# Mutating a minibinder against L-2-amino-thiazoline-4-carboxylic acid hydrolase

Target, L-2-amino-thiazoline-4-carboxylic acid hydrolase from Lachnospiraceae: MSEERMGNERETQINRNAIGHRAAWMGLIYEEAVKAGMDIEDVMRKAIAKRGEKDGEKFRARCEDTSDLSSFREVFLDDLGMSTFDMEVDECTADDLKIQFHYCPLLAAWKDLGMDDGQCAKLCDIAMDGDRNIASAMGLKFDLNGAIAEGCATCRLHFHK

Starting minibinder: GKSPEKEIMKEDMKFFLEAAKEVAKEQGMDDEVLDDLDSLYNFFISLIDDGDDDDDDYYYFYGLFLAFFLDAIRLLAALQKKKQ

Predicted structure:
Amino acid sequence: MSEERMGNERETQINRNAIGHRAAWMGLIYEEAVKAGMDIEDVMRKAIAKRGEKDGEKFRARCEDTSDLSSFREVFLDDLGMSTFDMEVDECTADDLKIQFHYCPLLAAWKDLGMDDGQCAKLCDIAMDGDRNIASAMGLKFDLNGAIAEGCATCRLHFHK
Amino acid sequence: GKSPEKEIMKEDMKFFLEAAKEVAKEQGMDDEVLDDLDSLYNFFISLIDDGDDDDDDYYYFYGLFLAFFLDAIRLLAALQKKKQ
Repeated sequence: MSEERMGNERETQINRNAIGHRAAWMGLIYEEAVKAGMDIEDVMRKAIAKRGEKDGEKFRARCEDTSDLSSFREVFLDDLGMSTFDMEVDECTADDLKIQFHYCPLLAAWKDLGMDDGQCAKLCDIAMDGDRNIASAMGLKFDLNGAIAEGCATCRLHFHK
Repeated sequence: GKSPEKEIMKEDMKFFLEAAKEVAKEQGMDDEVLDDLDSLYNFFISLIDDGDDDDDDYYYFYGLFLAFFLDAIRLLAALQKKKQ
């Protein structure tokens, strides 16, 4: 394996660990709120939406042509992000961007905490409010057509007009 | 300079604060609750900003991050029970 390939694999693992660490805190916060009898979901969704809106505004500002999803793809997906989630782009046209994630470092972290399938599915859906709000900032619609946390082989994301 | 991870952590604390204040307002909690949340946030940001930017303190900053969220949850839960 070349030094460049080994370096890229190391960067991927570092990024997976960082995302996983933040996801682990999200899971712990959720569990502690449930123990305290607090419905924290609304607060979590609002906070994640603010992150998604900010990120989406940054992506929109970098797009050469916001009416063309190939332009969105160029700013939204970079090599590190694609390797971190083991992404596959199924379709990218002016109107549609379809992506599969073959690995989710967030889900991996929640599983390592021992969270059950229902909790993982809930947290996954909450986290997707980030992508939903990236889409909204871009003037796009977003569909989650399957998730690993729900028992699918991949997460299937669809951004479209 | 600032590490990207520390900056992400501080932004997420801010987003959580803003979200918590929005929910508190929607539930009819008074301005003292909002001030308490602000005070909690400002306290932990000041501890994070006083810390060395040396990467050796990575776990210390993660500990402060977790502590902020747990204390905010306890504050909201206690006030929610009081309102009931």

All structures and changes in binding were computed, not measured.

## F69Q

For this binder, F69Q was predicted to be binding-neutral. Like phenylalanine, glutamine packed against target I29 from the binder's third helix, suggesting that an aromatic ring was dispensable there. Binder I73 gained contacts with target M38 and I40, while the first helix lost its contacts with target R22. The starting design remained the incumbent.

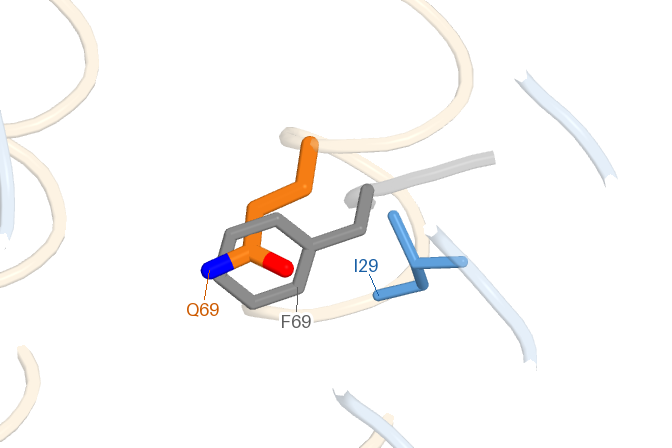
F69Q beside target I29, with the old side chain in gray, the new one in orange and target residues in blue. Throughout, dashed lines are the polar contacts of just the one model drawn; only those that persist from model to model count as bonds in the text.

## F15D

According to the structural model, F15D greatly decreased binding, and it was discarded. In the binder's first helix, F15 had lain against target A47, K50, R51 and K54; the variant had no reliable placement. Despite their positive tips, these long target side chains probably offered a nonpolar bed better suited to a ring than to aspartate.

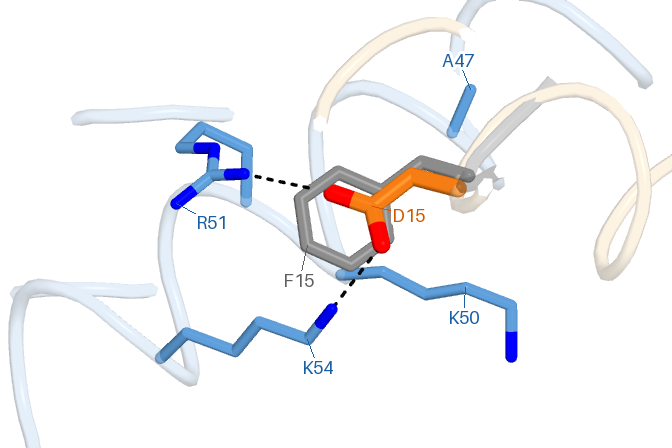
F15D with target A47, K50, R51 and K54.

## Y62W

As a variant of the incumbent, Y62W was a weaker predicted binder and was dropped. Tyrosine in the third helix had packed against target H21 and W25. Tryptophan kept W25 but traded H21 for R22, which lost its contacts with binder E5 and I8. The larger ring may have crowded this end of the interface.

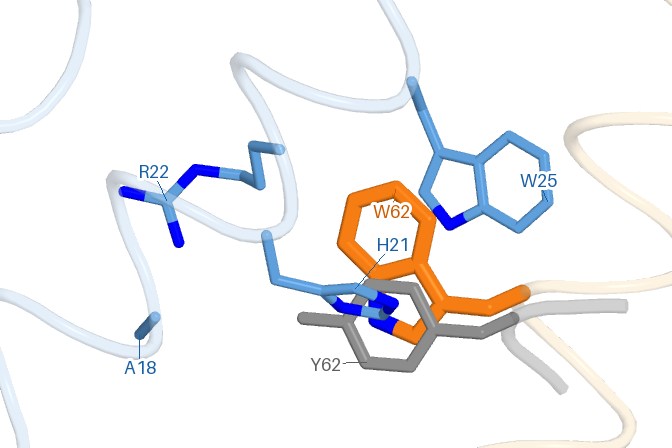
Y62W with target A18, H21, R22 and W25.

## L66G

L66G helped this binder's predicted binding, and the design became the incumbent. Leucine had rested on target W25, which glycine only grazed. However, binder L70 now packed against W25, and binder Y62 formed a backbone hydrogen bond with it. Removing a side chain may have let the third helix settle more closely around the tryptophan.

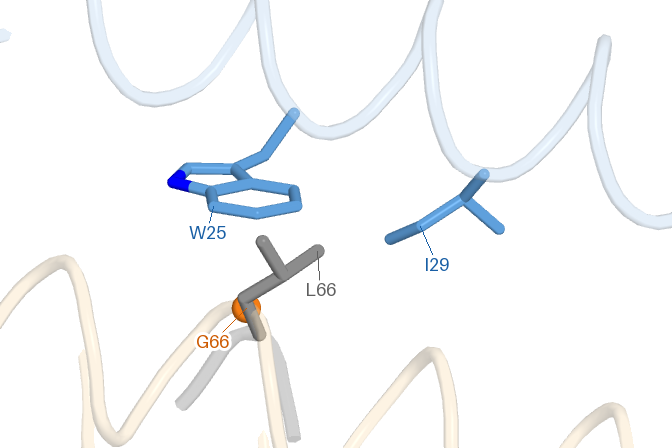
L66G with target W25 and I29.

## D12P and F65Y

In the structural model, D12P with F65Y sharply decreased binding, so neither was kept. Binder D12 had formed a salt bridge with target R51, and binder F65 had packed on target W25. No dependable complex emerged. Proline could have disrupted both the bridge and the first helix, but the added tyrosine hydroxyl might also have contributed.

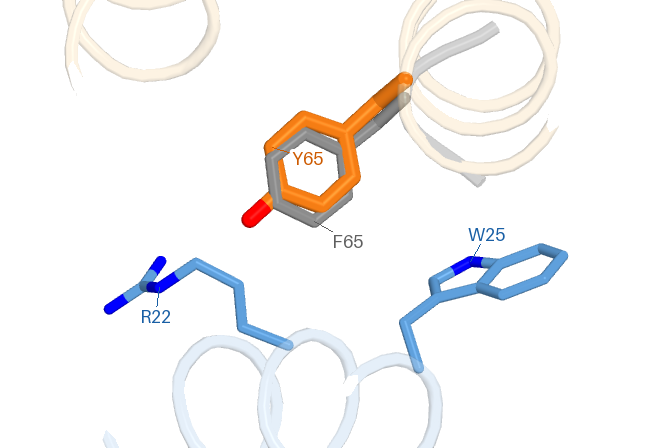
F65Y with target R22 and W25.

## F69Q and I73V

The design combining F69Q and I73V was predicted to bind more strongly than the incumbent, and replaced it. Binder Q69 preserved the contact with target I29. Binder position 73 shifted from target I29 and A33 to A33, M38 and I40, a nonpolar patch suited to valine. Binder E26 also regained a salt bridge with target K46 that had been lost with L66G. F69Q had been neutral in the starting design, but valine was never tested alone, so the credit belonged to the pair.

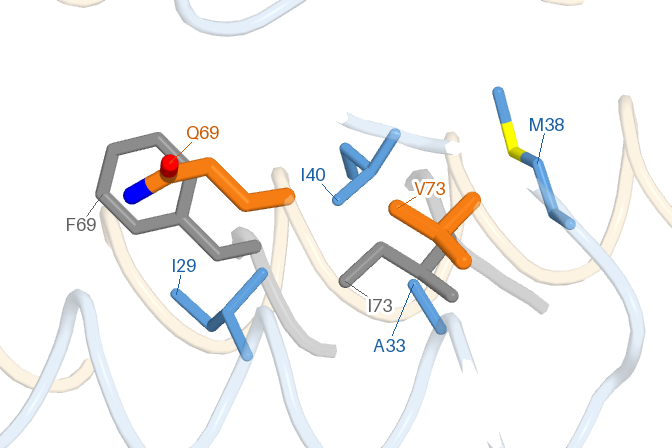
I73V and F69Q with target I29, A33, M38 and I40.

## D12Q

For this binder, D12Q was predicted to hinder binding severely, and it was rejected. Aspartate had paired with target R51, whereas the glutamine variant could not be positioned with confidence. A neutral amide can form hydrogen bonds, but apparently could not replace the short, charged side chain.

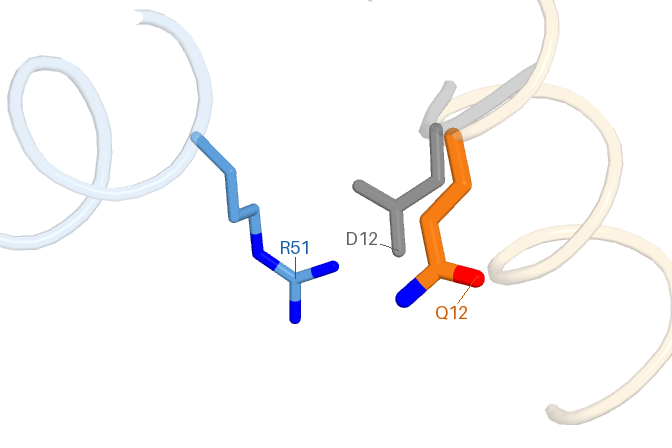
D12Q with target R51.

## I8E

According to the model, I8E left binding essentially unaffected, and the incumbent stood. Glutamate retained this first-helix position's backbone hydrogen bond to target R51 and added packing and a salt bridge with it. It also approached target D55, where repulsion between like charges may have cancelled the gain.

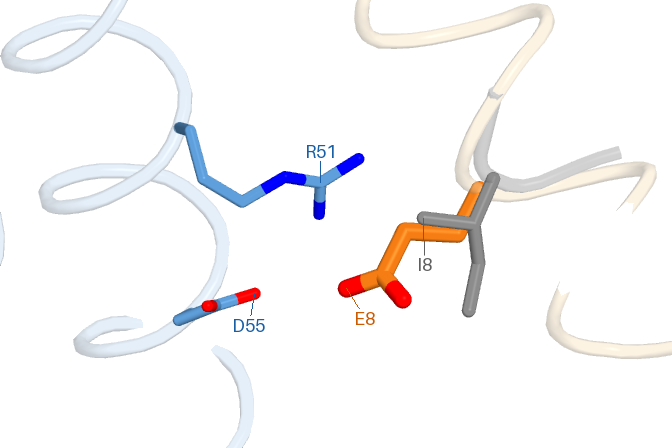
I8E with target R51 and D55.

## D12Y

Relative to the incumbent, D12Y was a far weaker predicted binder and was set aside. It removed the carboxylate that had paired with target R51, and no credible binding arrangement was found. A bulky aromatic side chain served no better than glutamine, again suggesting a need for the charge.

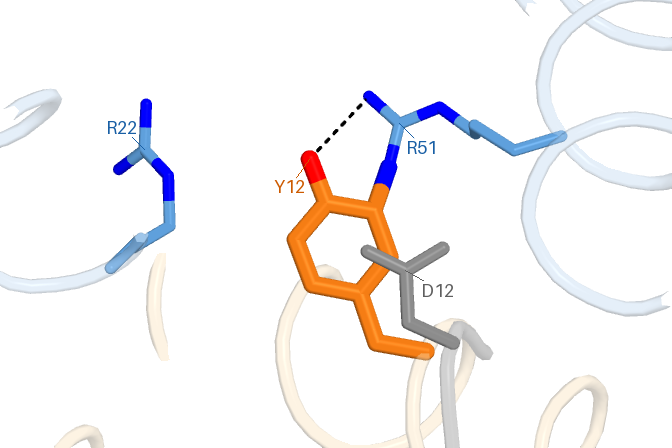
D12Y with target R22 and R51.

## A19E and Y62R

Together, A19E and Y62R badly hindered this binder's predicted binding, and both were abandoned. Binder A19 had nestled against target V43, K46 and A47, and binder Y62 against target R22 and W25. The variant's placement was uncertain. Glutamate may have overfilled a snug site, or arginine may have been repelled by R22; the design could not separate these possibilities.

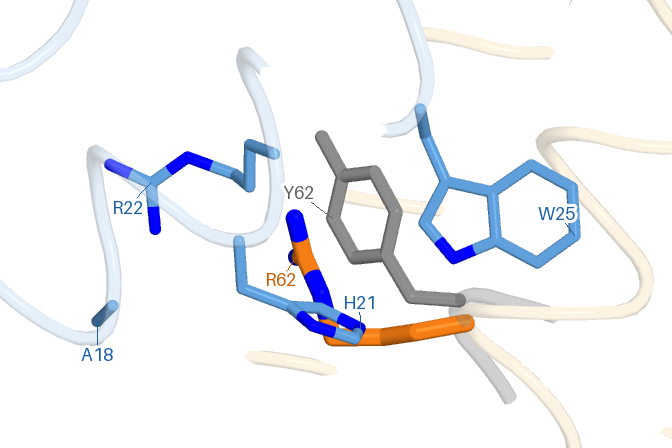
Y62R, laid onto the earlier design's pose, with target A18, H21, R22 and W25.

## E26Q and R74E

The structural model indicated that E26Q with R74E greatly decreased binding, so the incumbent stayed. Binder E26 had formed a salt bridge with target K46, but glutamine scarcely reached K46 or D42. Binder R74 had paired with target E32, whereas glutamate lay against target M38 instead. Losing charge pairs on both contacting helices was a plausible cause, though their shares were unresolved.

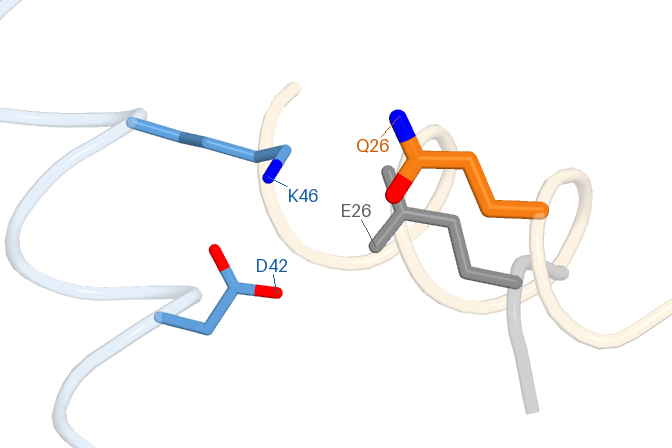
E26Q with target D42 and K46.

## D12N and F15D

As a variant of the incumbent, the design with D12N and F15D was a much weaker predicted binder and went no further. It gave up both the aspartate paired with target R51 and the ring lying on target K50, R51 and K54, and had no trustworthy pose. F15D alone had already been very damaging, so little could be concluded about asparagine.

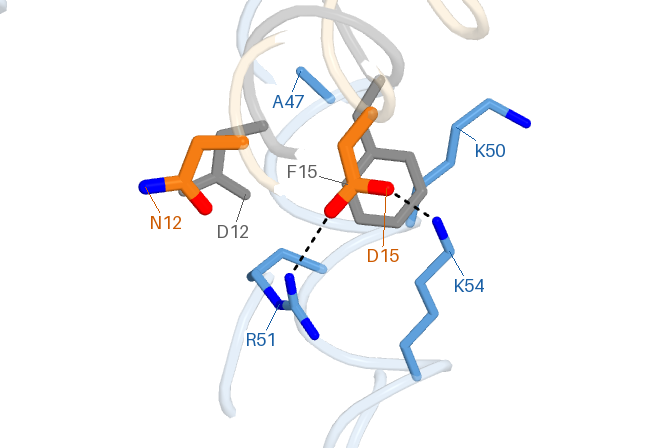
F15D and D12N with target A47, K50, R51 and K54.

## V73K

For this binder, V73K was expected to hinder binding heavily, and valine was retained. It had fitted against target A33, M38 and I40, while the lysine variant yielded no convincing complex. A long, charged side chain was probably costly to accommodate in this nonpolar patch.

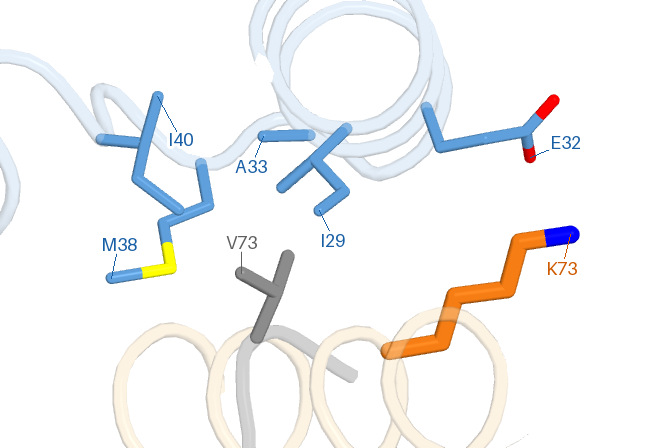
V73K, laid onto the earlier design's pose, with target I29, E32, A33, M38 and I40.

## F16N

According to the structural model, F16N decreased binding drastically, and it was not adopted. Phenylalanine in the first helix had covered target V43 and A47; with asparagine, the binder's position was unresolved. A small polar amide was presumably a poor partner for these hydrophobic side chains.

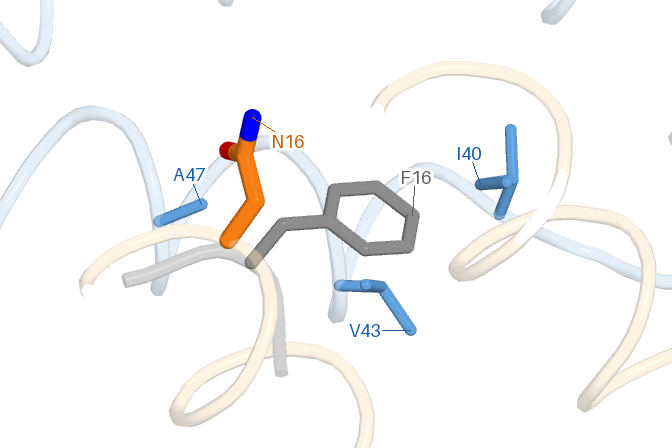
F16N, laid onto the earlier design's pose, with target I40, V43 and A47.

## F43K

F43K gave a stronger predicted binder than the incumbent and was carried forward. This position in the binder's second helix made no persistent contact with the target before or after. Elsewhere, binder V73 lost its contact with target M38, and binder A77 with target A36. The contacts did not explain the gain.

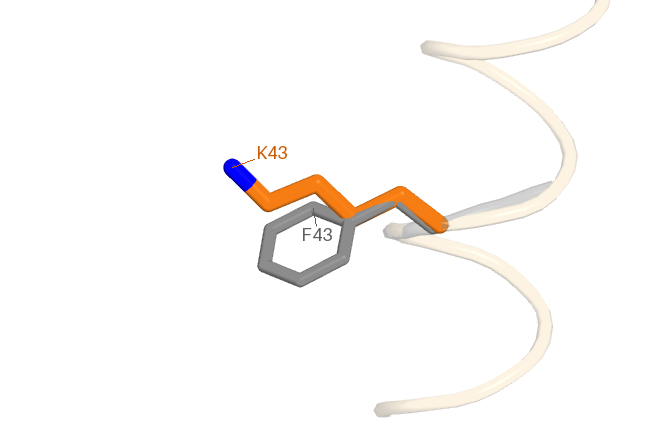
F43K, with no target residue near enough to be drawn.

## K2A

For this binder, K2A was computed to be binding-neutral, and the incumbent was unchanged. Neither lysine nor alanine in the binder's N-terminal loop steadily touched the target, consistent with a tolerant position outside the interface.

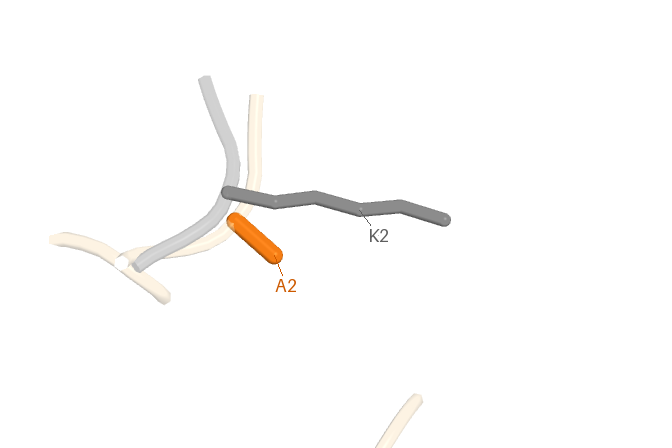
K2A, with no target residue near enough to be drawn.

## E11F and K81L

In the structural model, E11F with K81L steeply decreased binding, and neither was retained. Binder E11 had formed salt bridges with target R51 and K54, while binder K81 had only brushed target A36. The variant could not be placed reliably. Loss of the glutamate's charge seemed the likelier cause, but neither mutation was tested alone.

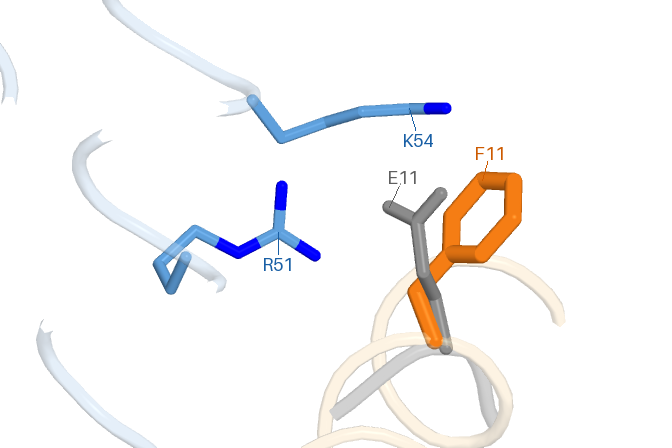
E11F, laid onto the earlier design's pose, with target R51 and K54.

## The final design

The best design carried F43K, L66G, F69Q and I73V. Its interface was modelled with confidence, and its predicted binding was far better than that of the starting design.

Final sequence: GKSPEKEIMKEDMKFFLEAAKEVAKEQGMDDEVLDDLDSLYNKFISLIDDGDDDDDDYYYFYGLFGAFQLDAVRLLAALQKKKQ

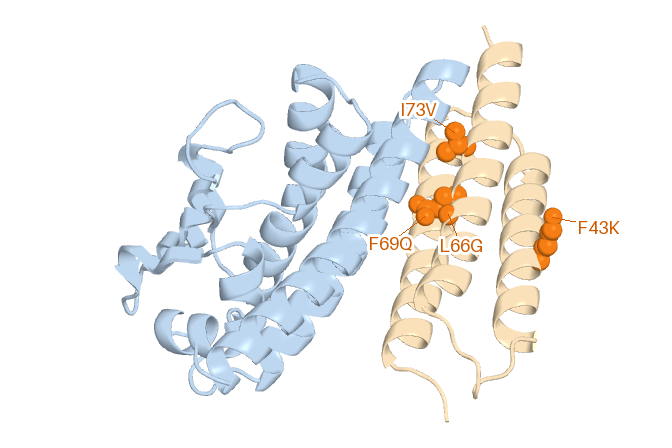
The final complex, with the target in pale blue, the binder in pale orange and side chains that differ from the start as orange spheres.

## What the target wanted from a binder

On the binder's first helix, the predictions favored acidic and hydrophobic side chains working together. The clearest preferences were for D12 opposite target R51, F15 across target K50, R51 and K54, and F16 over target V43 and A47. Evidence from paired mutations also supported keeping binder A19 small, and E11 and E26 acidic to meet the target's basic residues.

On the third helix, they favored binder Y62 and a minimal residue at 66 near target W25, and a compact hydrophobe at 73 against target A33 and I40. Binder position 69 tolerated glutamine, and R74 offered a partner for target E32. Away from the interface, lysine was preferred to phenylalanine at binder position 43, for unclear reasons.

The changes to avoid, by these predictions, were removing the binder's charge at 12, swapping its rings at 15 or 16 for small polar groups, enlarging 62 to tryptophan and putting lysine at 73.